The starting design was a 124-residue nanobody (VHH) that sat against a helical surface of its target, a DUF1569 domain-containing protein from Chitinophagaceae.

Target sequence: MQNLFQPESATGIVMRIARLKPAAKALWGKMNAAQMLAHCKAPLEVALGDRILKHSFIGWLFGKLAKKKMLKEPPFQHNLPTDGSFVVKDERVFSDEQEQLFTLIKRFAEADPQTIAARVHPFFGKMTIDEWGILQWKHLDHHLRQFGV

Starting nanobody: QVQLQESGGGLVQAGGSLRLSCATSTHALYLYVMAWFRQAPGKEREFVAVLDAGGSSTDYANSVKNRFTISRDNAKNTVYLQMNSLKPEDTAVYYCAAQLPPPNLTNLDGYTNWGQGTQVTVSS

Predicted complex (target, then binder):
């Protein structure tokens, strides 16, 4: 099971991001490569405490079922719903977004996993260290697959 | 910011060997591109060796190829430069440097974290 806290898993993600070209085309969805990189920052910011989202009652109610599905099978299904605050429609600079995403992955890998797991996920609720690591990896993997890397 | 501290420099005769160490402050060293640079008196800092993130790829300046080896020990959070068949031309201050992956691994402008340097002097 791939987990972003694990050295091999994190290194694999970083190397895939490094291979992504600015002109890469999405295999599905509407984002360009720079927008995808910007989108990928948000879940890491939530894990690191840089981004605070309010719990929705509806998200809370269905979050446990959604978490169970998300942990079950790699890869994620195409065009899954995302939080509206994570949607990126504006122009982005690829090199800036790539650098910022690498920095967030580094911070995640260097963070105390207990500190990350102490946070309550705004949609999925309380998660274990392994659940945080698996979901972060699967989200990155999903979007990297979206762009053929 | 990851902190870097070089050690292992000194005086050595031509043809000799020396191993430099770069202690790092991160337990996630495997995510960094790690490199050695050197600067001789009156010269610009120049690339010596680089180890890509994950450790699968290395590259070397032509002047040191087949004589120097970059390596790392993730358990000790340390990067090494093994220097064999040393020449007087290798005399320089050697710097350890780190960056997150970029498109250009040998350009010193990409490295954001630097050690203070360790002196290597090769006598003829």
């Amino acid at each position: 099971m791939q987990n972003l806290f694990q050295p091999e898993s994190a290194t694999g993600i970083v190397m895939r991001i490094a291979r992504l070209k600015p002109a890469a085309k999405a295999l599905w969805g509407k984002m360009n490569a720079a927008q995808m990189l910007a989108h990928c920052k948000a879940p890491l910011e939530v894990a690191l405490g840089d981004r605070i989202l309010k719990h929705s009652f509806i998200g809370w109610l269905f979050g446990k079922l959604a978490k169970k599905k998300m942990l079950k099978e790699p890869p994620f299904q195409h065009n899954l719903p995302t939080d509206g605050s994570f949607v990126v429609k504006d122009e982005r600079v690829f090199s800036d977004e790539q650098e910022q995403l690498f920095t967030l992955i580094k911070r995640f890998a260097e963070a105390d996993p207990q500190t990350i797991a102490a946070r309550v996920h705004p949609f999925f609720g309380k998660m274990t260290i392994d659940e945080w690591g698996i979901l972060q990896w699967k989200h990155l993997d999903h979007h990297l697959r979206q762009f053929g890397v | 910011q990851v902190q870097l501290q070089e050690s292992g420099g000194g005086l050595v005769q031509a043809g000799g060997s020396l191993r430099l160490s770069c202690a790092t402050s991160t337990h996630a060293l495997y995510l960094y591109v790690m490199a050695w640079f050197r600067q001789a008196p009156g010269k610009e800092r120049e690339f010596v060796a680089v180890l890509d993130a994950g450790g699968s790829s290395t590259d070397y300046a032509n002047s040191v190829k087949n004589r120097f080896t970059i390596s790392r020990d993730n358990a000790k959070n340390t990067v090494y430069l093994q220097m064999n068949s040393l020449k007087p031309e290798d005399t320089a201050v050697y710097y350890c440097a780190a960056q997150l992956p970029p498109p250009n691994l040998t350009n010193l402008d990409g490295y954001t974290n630097w050690g203070q340097g360790t002196q290597v002097t090769v006598s003829s």

All structures and binding effects described here were computed, and none was measured. Residues were numbered sequentially along each chain, not by an antibody scheme.

The nanobody engaged through CDR1 and CDR3. In CDR1, Thr26 and Tyr32 hydrogen-bonded to target Glu110, and Tyr32 also lay against target Lys106. His27 rested on the same glutamate and hydrogen-bonded to the backbone of target Ala109, a residue that binder Ala28 also touched. Tyr30 covered target Pro7, while Leu31 nestled among target Ala10, Val14 and Ile105. In CDR3, Leu100 met target Phe102 and Lys106, and Pro101 met target Val14 and Phe102. Each step mutated the best design so far, the incumbent, and was judged against it.

The first step, T112K in CDR3, was predicted to boost binding. The threonine had made no lasting contact with the target, whereas the longer, positively charged lysine formed a salt bridge with target Glu99. This added charge pair probably explained the gain, and the mutation entered the incumbent.

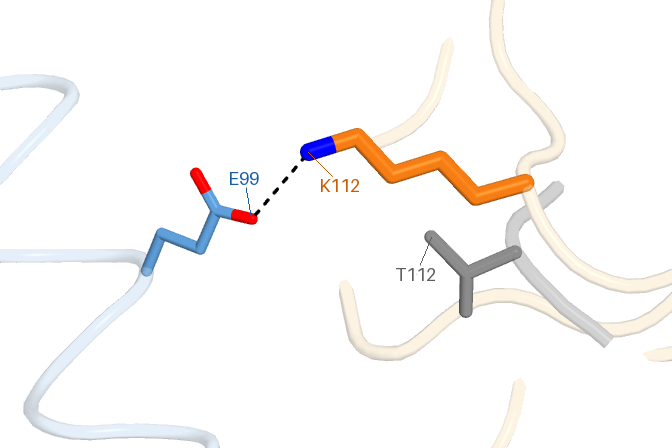
T112K beside target Glu99, with the old side chain in gray, the new one in orange and target residues in blue. Here and below, any dashes link polar atoms that lie close in one sampled model; some don't hold up in repeat predictions, and the text doesn't count them.

H27L in CDR1 left predicted binding essentially unchanged. The histidine had leaned on target Glu110, which the leucine only grazed, and binder Pro101 lost its contact with target Phe102. The contacts did not explain why these losses were tolerated. His27 was kept.

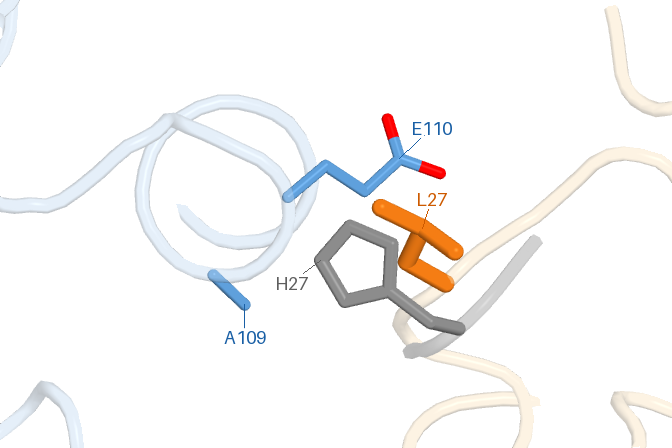
H27L with target Ala109 and Glu110.

Y30W, also in CDR1, was predicted to diminish binding sharply. Both rings lay against target Pro7, so no lost contact accounted for the drop. Aromatic faces generally pair well with proline, but the bulkier indole may have fitted this site poorly, or the tyrosine hydroxyl may have mattered.

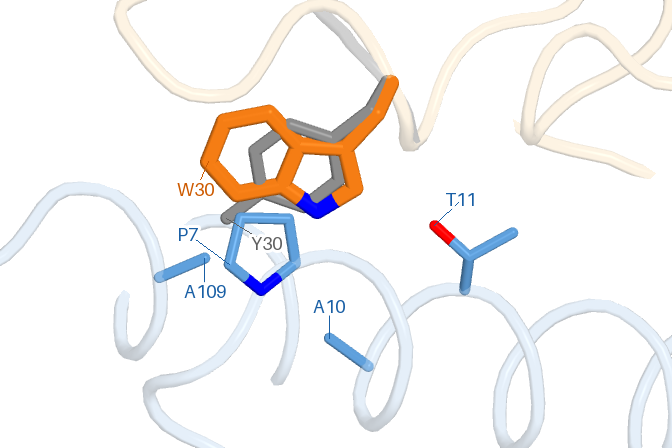
Y30W with target Pro7, Ala10, Thr11 and Ala109.

In CDR3, P102Y diminished predicted binding. The proline had packed against target Gln98 and Phe102, while the tyrosine merely brushed Gln98. The salt bridge from binder Lys112 to target Glu99 also disappeared. Because proline restricts the backbone, replacing it may have altered the loop enough to disturb both sites.

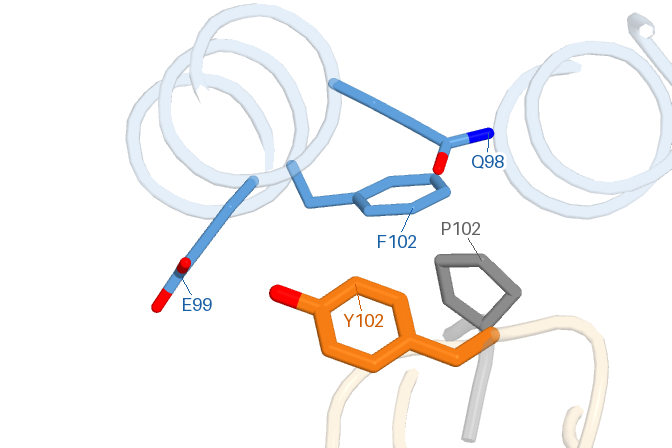
P102Y with target Gln98, Glu99 and Phe102.

The CDR1 mutation L31A was predicted to diminish binding greatly. In the incumbent, the leucine touched target Ala10, Val14, Ile105 and Lys106, bridging two helical segments far apart in sequence. The alanine variant could not be placed reliably on the target. A methyl group was presumably too small to fill this largely hydrophobic site, suggesting that the leucine served as an anchor.

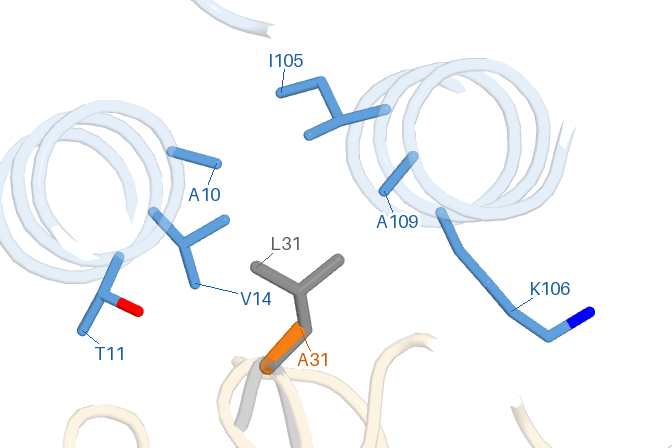
L31A, overlaid on the earlier design's pose, among target Ala10, Val14, Ile105 and Lys106.

With P101I in CDR3, modelled binding was diminished. The isoleucine retained the contact with target Val14 but exchanged target Phe102 for Ala18. Elsewhere, binder Leu31 lost target Val14, and binder Ala28 gained target Ala109. The new contacts with small alanines apparently did not make up for the lost packing, and Pro101 stayed.

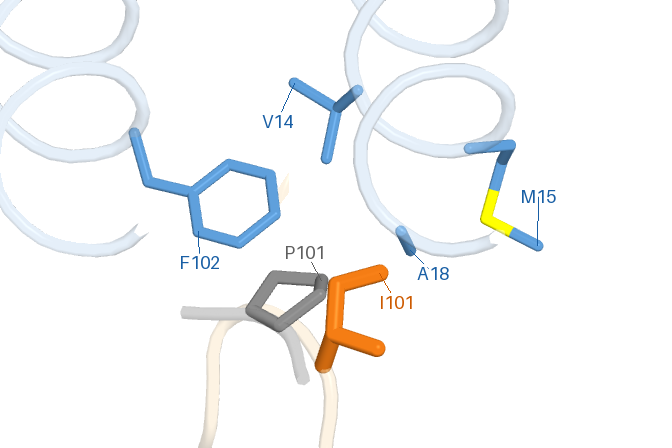
P101I with target Val14, Met15, Ala18 and Phe102.

A53P in CDR2 was predicted to boost binding. The alanine had only skimmed target Thr11, Val14 and Met15, whereas the proline settled against Met15. Binder Pro103 also gained a contact with target Ala18. The nonpolar ring plausibly offered the methionine a better surface and may have steadied the loop. This variant became the incumbent.

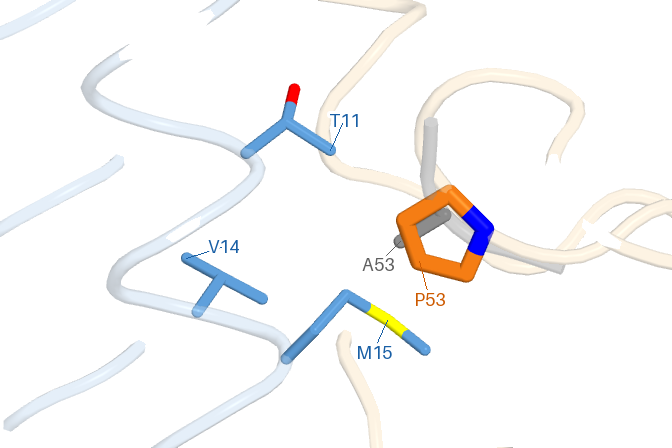
A53P with target Thr11, Val14 and Met15.

Together, V33T/G55D in CDR1 and CDR2 boosted predicted binding. Neither position held a stable target contact before or after, and binder Pro103 lost its contact with target Ala18, so the contacts offered no explanation. An indirect effect on loop shape was possible, but neither mutation could be credited alone. Both were carried forward.

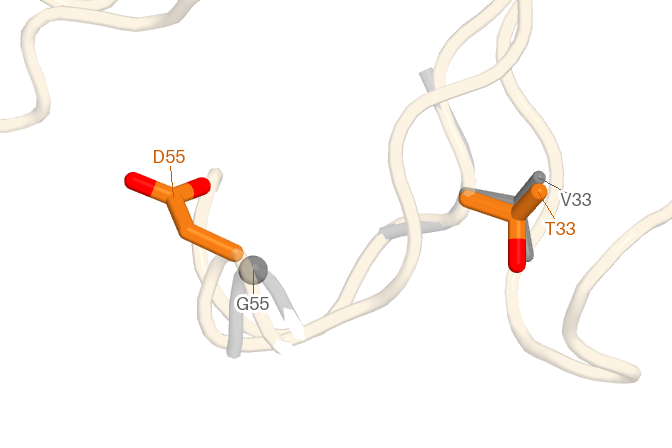
V33T/G55D, with no target residue near enough to be drawn.

P53E in CDR2 was predicted to diminish binding severely. The proline had rested on target Met15, but with glutamate no dependable binding pose emerged. A charged side chain is costly to bury against a methionine, and the position seemed to prefer compact nonpolar residues, with proline ahead of alanine.

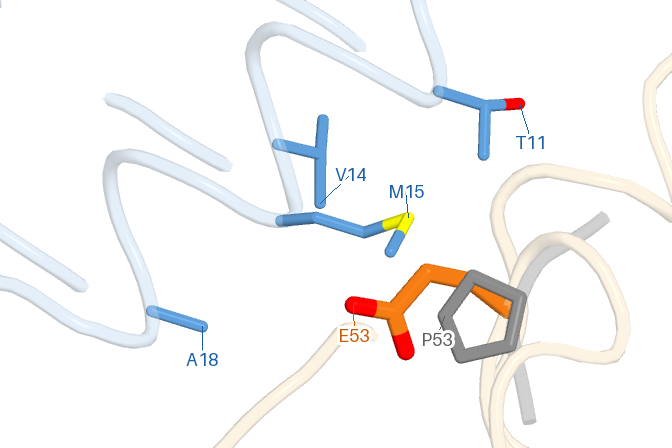
P53E with target Thr11, Val14, Met15 and Ala18.

In CDR1, T26P diminished computed binding. The threonine's hydrogen bond to target Glu110 gave way to a faint contact, and binder Leu31 lost target Ile105. Proline has neither a hydroxyl nor a backbone NH to donate to a carboxylate, which probably contributed to the loss. The incumbent stood.

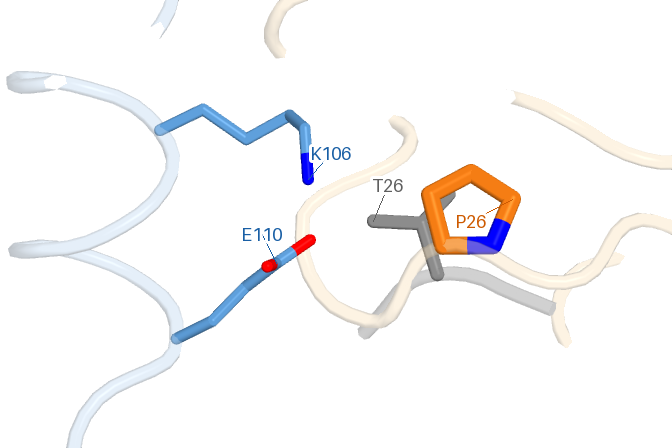
T26P with target Lys106 and Glu110.

The pair Y32F/S56N, in CDR1 and CDR2, was predicted to diminish binding. Phenylalanine lay against target Lys106 as tyrosine had, while asparagine gave up the serine's marginal contact with target Met15. Either the missing tyrosine hydroxyl or the change in CDR2 could have been responsible, and this step did not separate them.

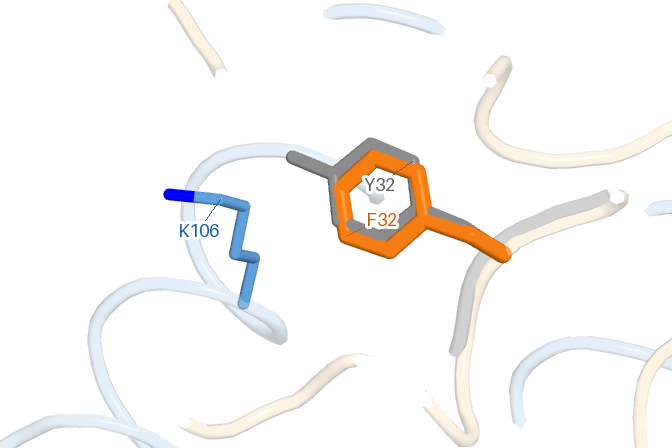
Y32F with target Lys106.

After P101M in CDR3, predicted binding was diminished. Methionine kept target Phe102 but lost target Val14, the reverse of what isoleucine had done. Of the residues tried here, only proline touched both, suggesting that shape mattered beyond hydrophobicity alone.

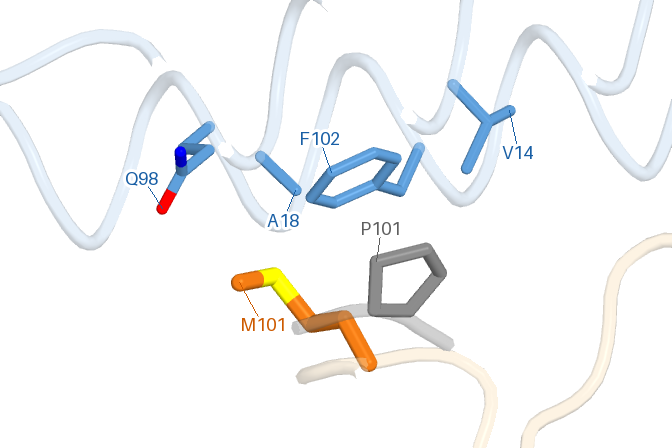
P101M with target Val14, Ala18, Gln98 and Phe102.

H27E/P103W, spanning CDR1 and CDR3, was predicted to diminish binding markedly. The new glutamate scarcely reached target Glu110, where histidine had packed, and the tryptophan lay on target Met15, as the proline did in the incumbent. Repulsion between the carboxylates was one plausible cause, and added bulk or lost rigidity in CDR3 was another. Neither mutation was tested alone.

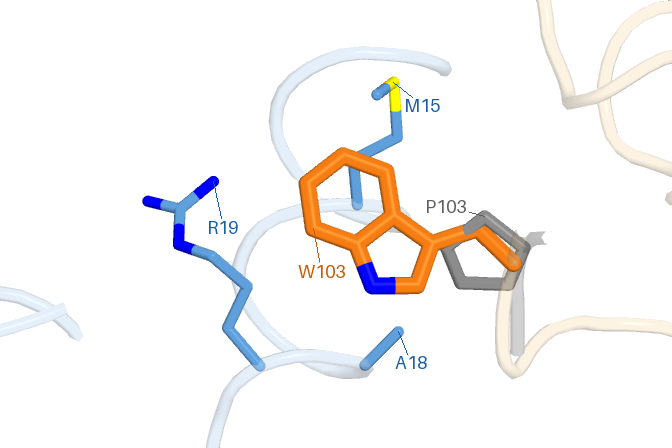
P103W with target Met15, Ala18 and Arg19.

T106R/G110S in CDR3 made no appreciable difference to predicted binding. Neither binder position engaged the target consistently with its old or new residue, which fitted the neutral result. The incumbent was retained.

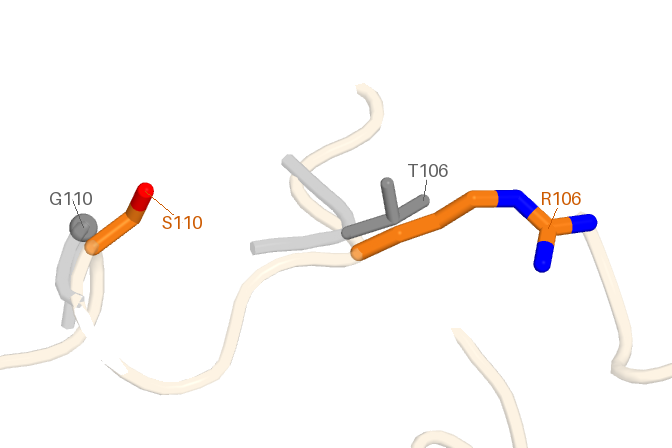
T106R/G110S, with no target residue close enough to appear.

P102T in CDR3 was predicted to diminish binding. By this step the proline only grazed target Ala18, and threonine did the same. The differences lay elsewhere: binder Leu100 traded target Lys106 for Glu99, binder Leu31 lost target Ile105, and binder Pro103 lost target Met15. As with the tyrosine variant, this suggested that Pro102 held the loop in a shape that supported other contacts.

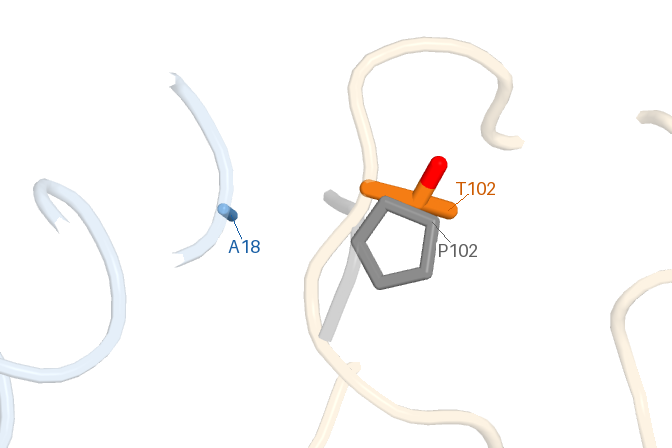
P102T with target Ala18.

Y30D/G54T, in CDR1 and CDR2, strongly diminished predicted binding. The tyrosine had covered target Pro7 and the glycine had lightly touched target Thr11, but the variant's placement was too uncertain to assign contacts. Aspartate removed an aromatic surface, while threonine may have crowded or strained CDR2. Their separate effects remained unknown.

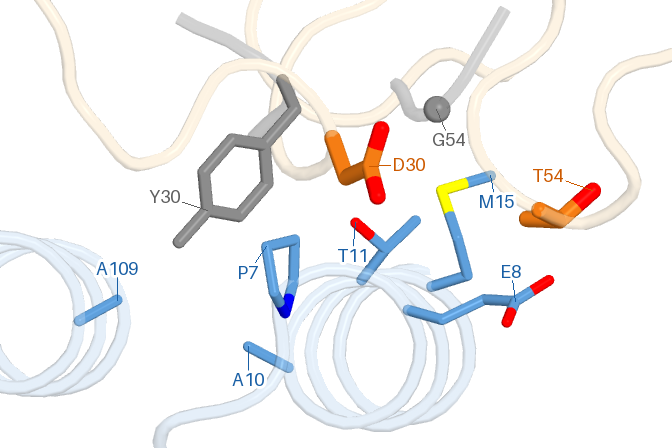
Y30D/G54T with target residues including Pro7, Glu8, Thr11 and Met15.

The best design overall carried V33T/A53P/G55D/T112K. It was predicted to bind far better than the starting nanobody, and its interface was modelled with confidence.

Final nanobody: QVQLQESGGGLVQAGGSLRLSCATSTHALYLYTMAWFRQAPGKEREFVAVLDPGDSSTDYANSVKNRFTISRDNAKNTVYLQMNSLKPEDTAVYYCAAQLPPPNLTNLDGYKNWGQGTQVTVSS

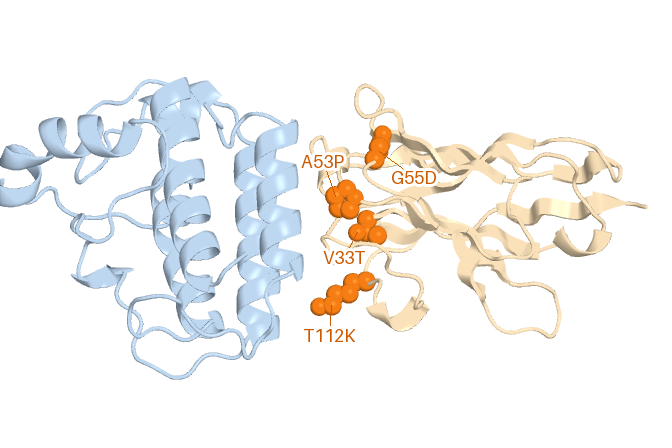
The whole final complex, with the target in pale blue, the binder in pale orange and side chains that differ from the start as orange spheres.

Overall, the predictions favored a binder that covered the target's nonpolar helical surface with closely fitting side chains. In CDR1, this meant a leucine-sized hydrophobe at position 31 against target Ala10, Val14, Ile105 and Lys106, flanked by Tyr30 on target Pro7 and Tyr32 on target Lys106. In CDR3, Leu100 lay on target Phe102 and Lys106, Pro101 spanned target Val14 and Phe102, and Pro102 appeared to shape the loop. The compact rings of binder Pro53 and Pro103 met target Met15. The target's acidic residues were best served by complementary partners: a hydrogen-bond donor at binder position 26 for Glu110, and a lysine at binder position 112 for Glu99. Binder Thr33 and Asp55 were favored as a pair, for reasons the contacts did not reveal.

The predictions argued against shrinking binder Leu31, enlarging Tyr30 to tryptophan, placing glutamate at position 53, or replacing Pro101 or Pro102. Acidic residues at binder positions 27 and 30 were also suspect, though each was tried only alongside another mutation. Proline was favored where its ring met nonpolar surface or seemed to support a loop, but disfavored at position 26, where it removed a hydrogen bond.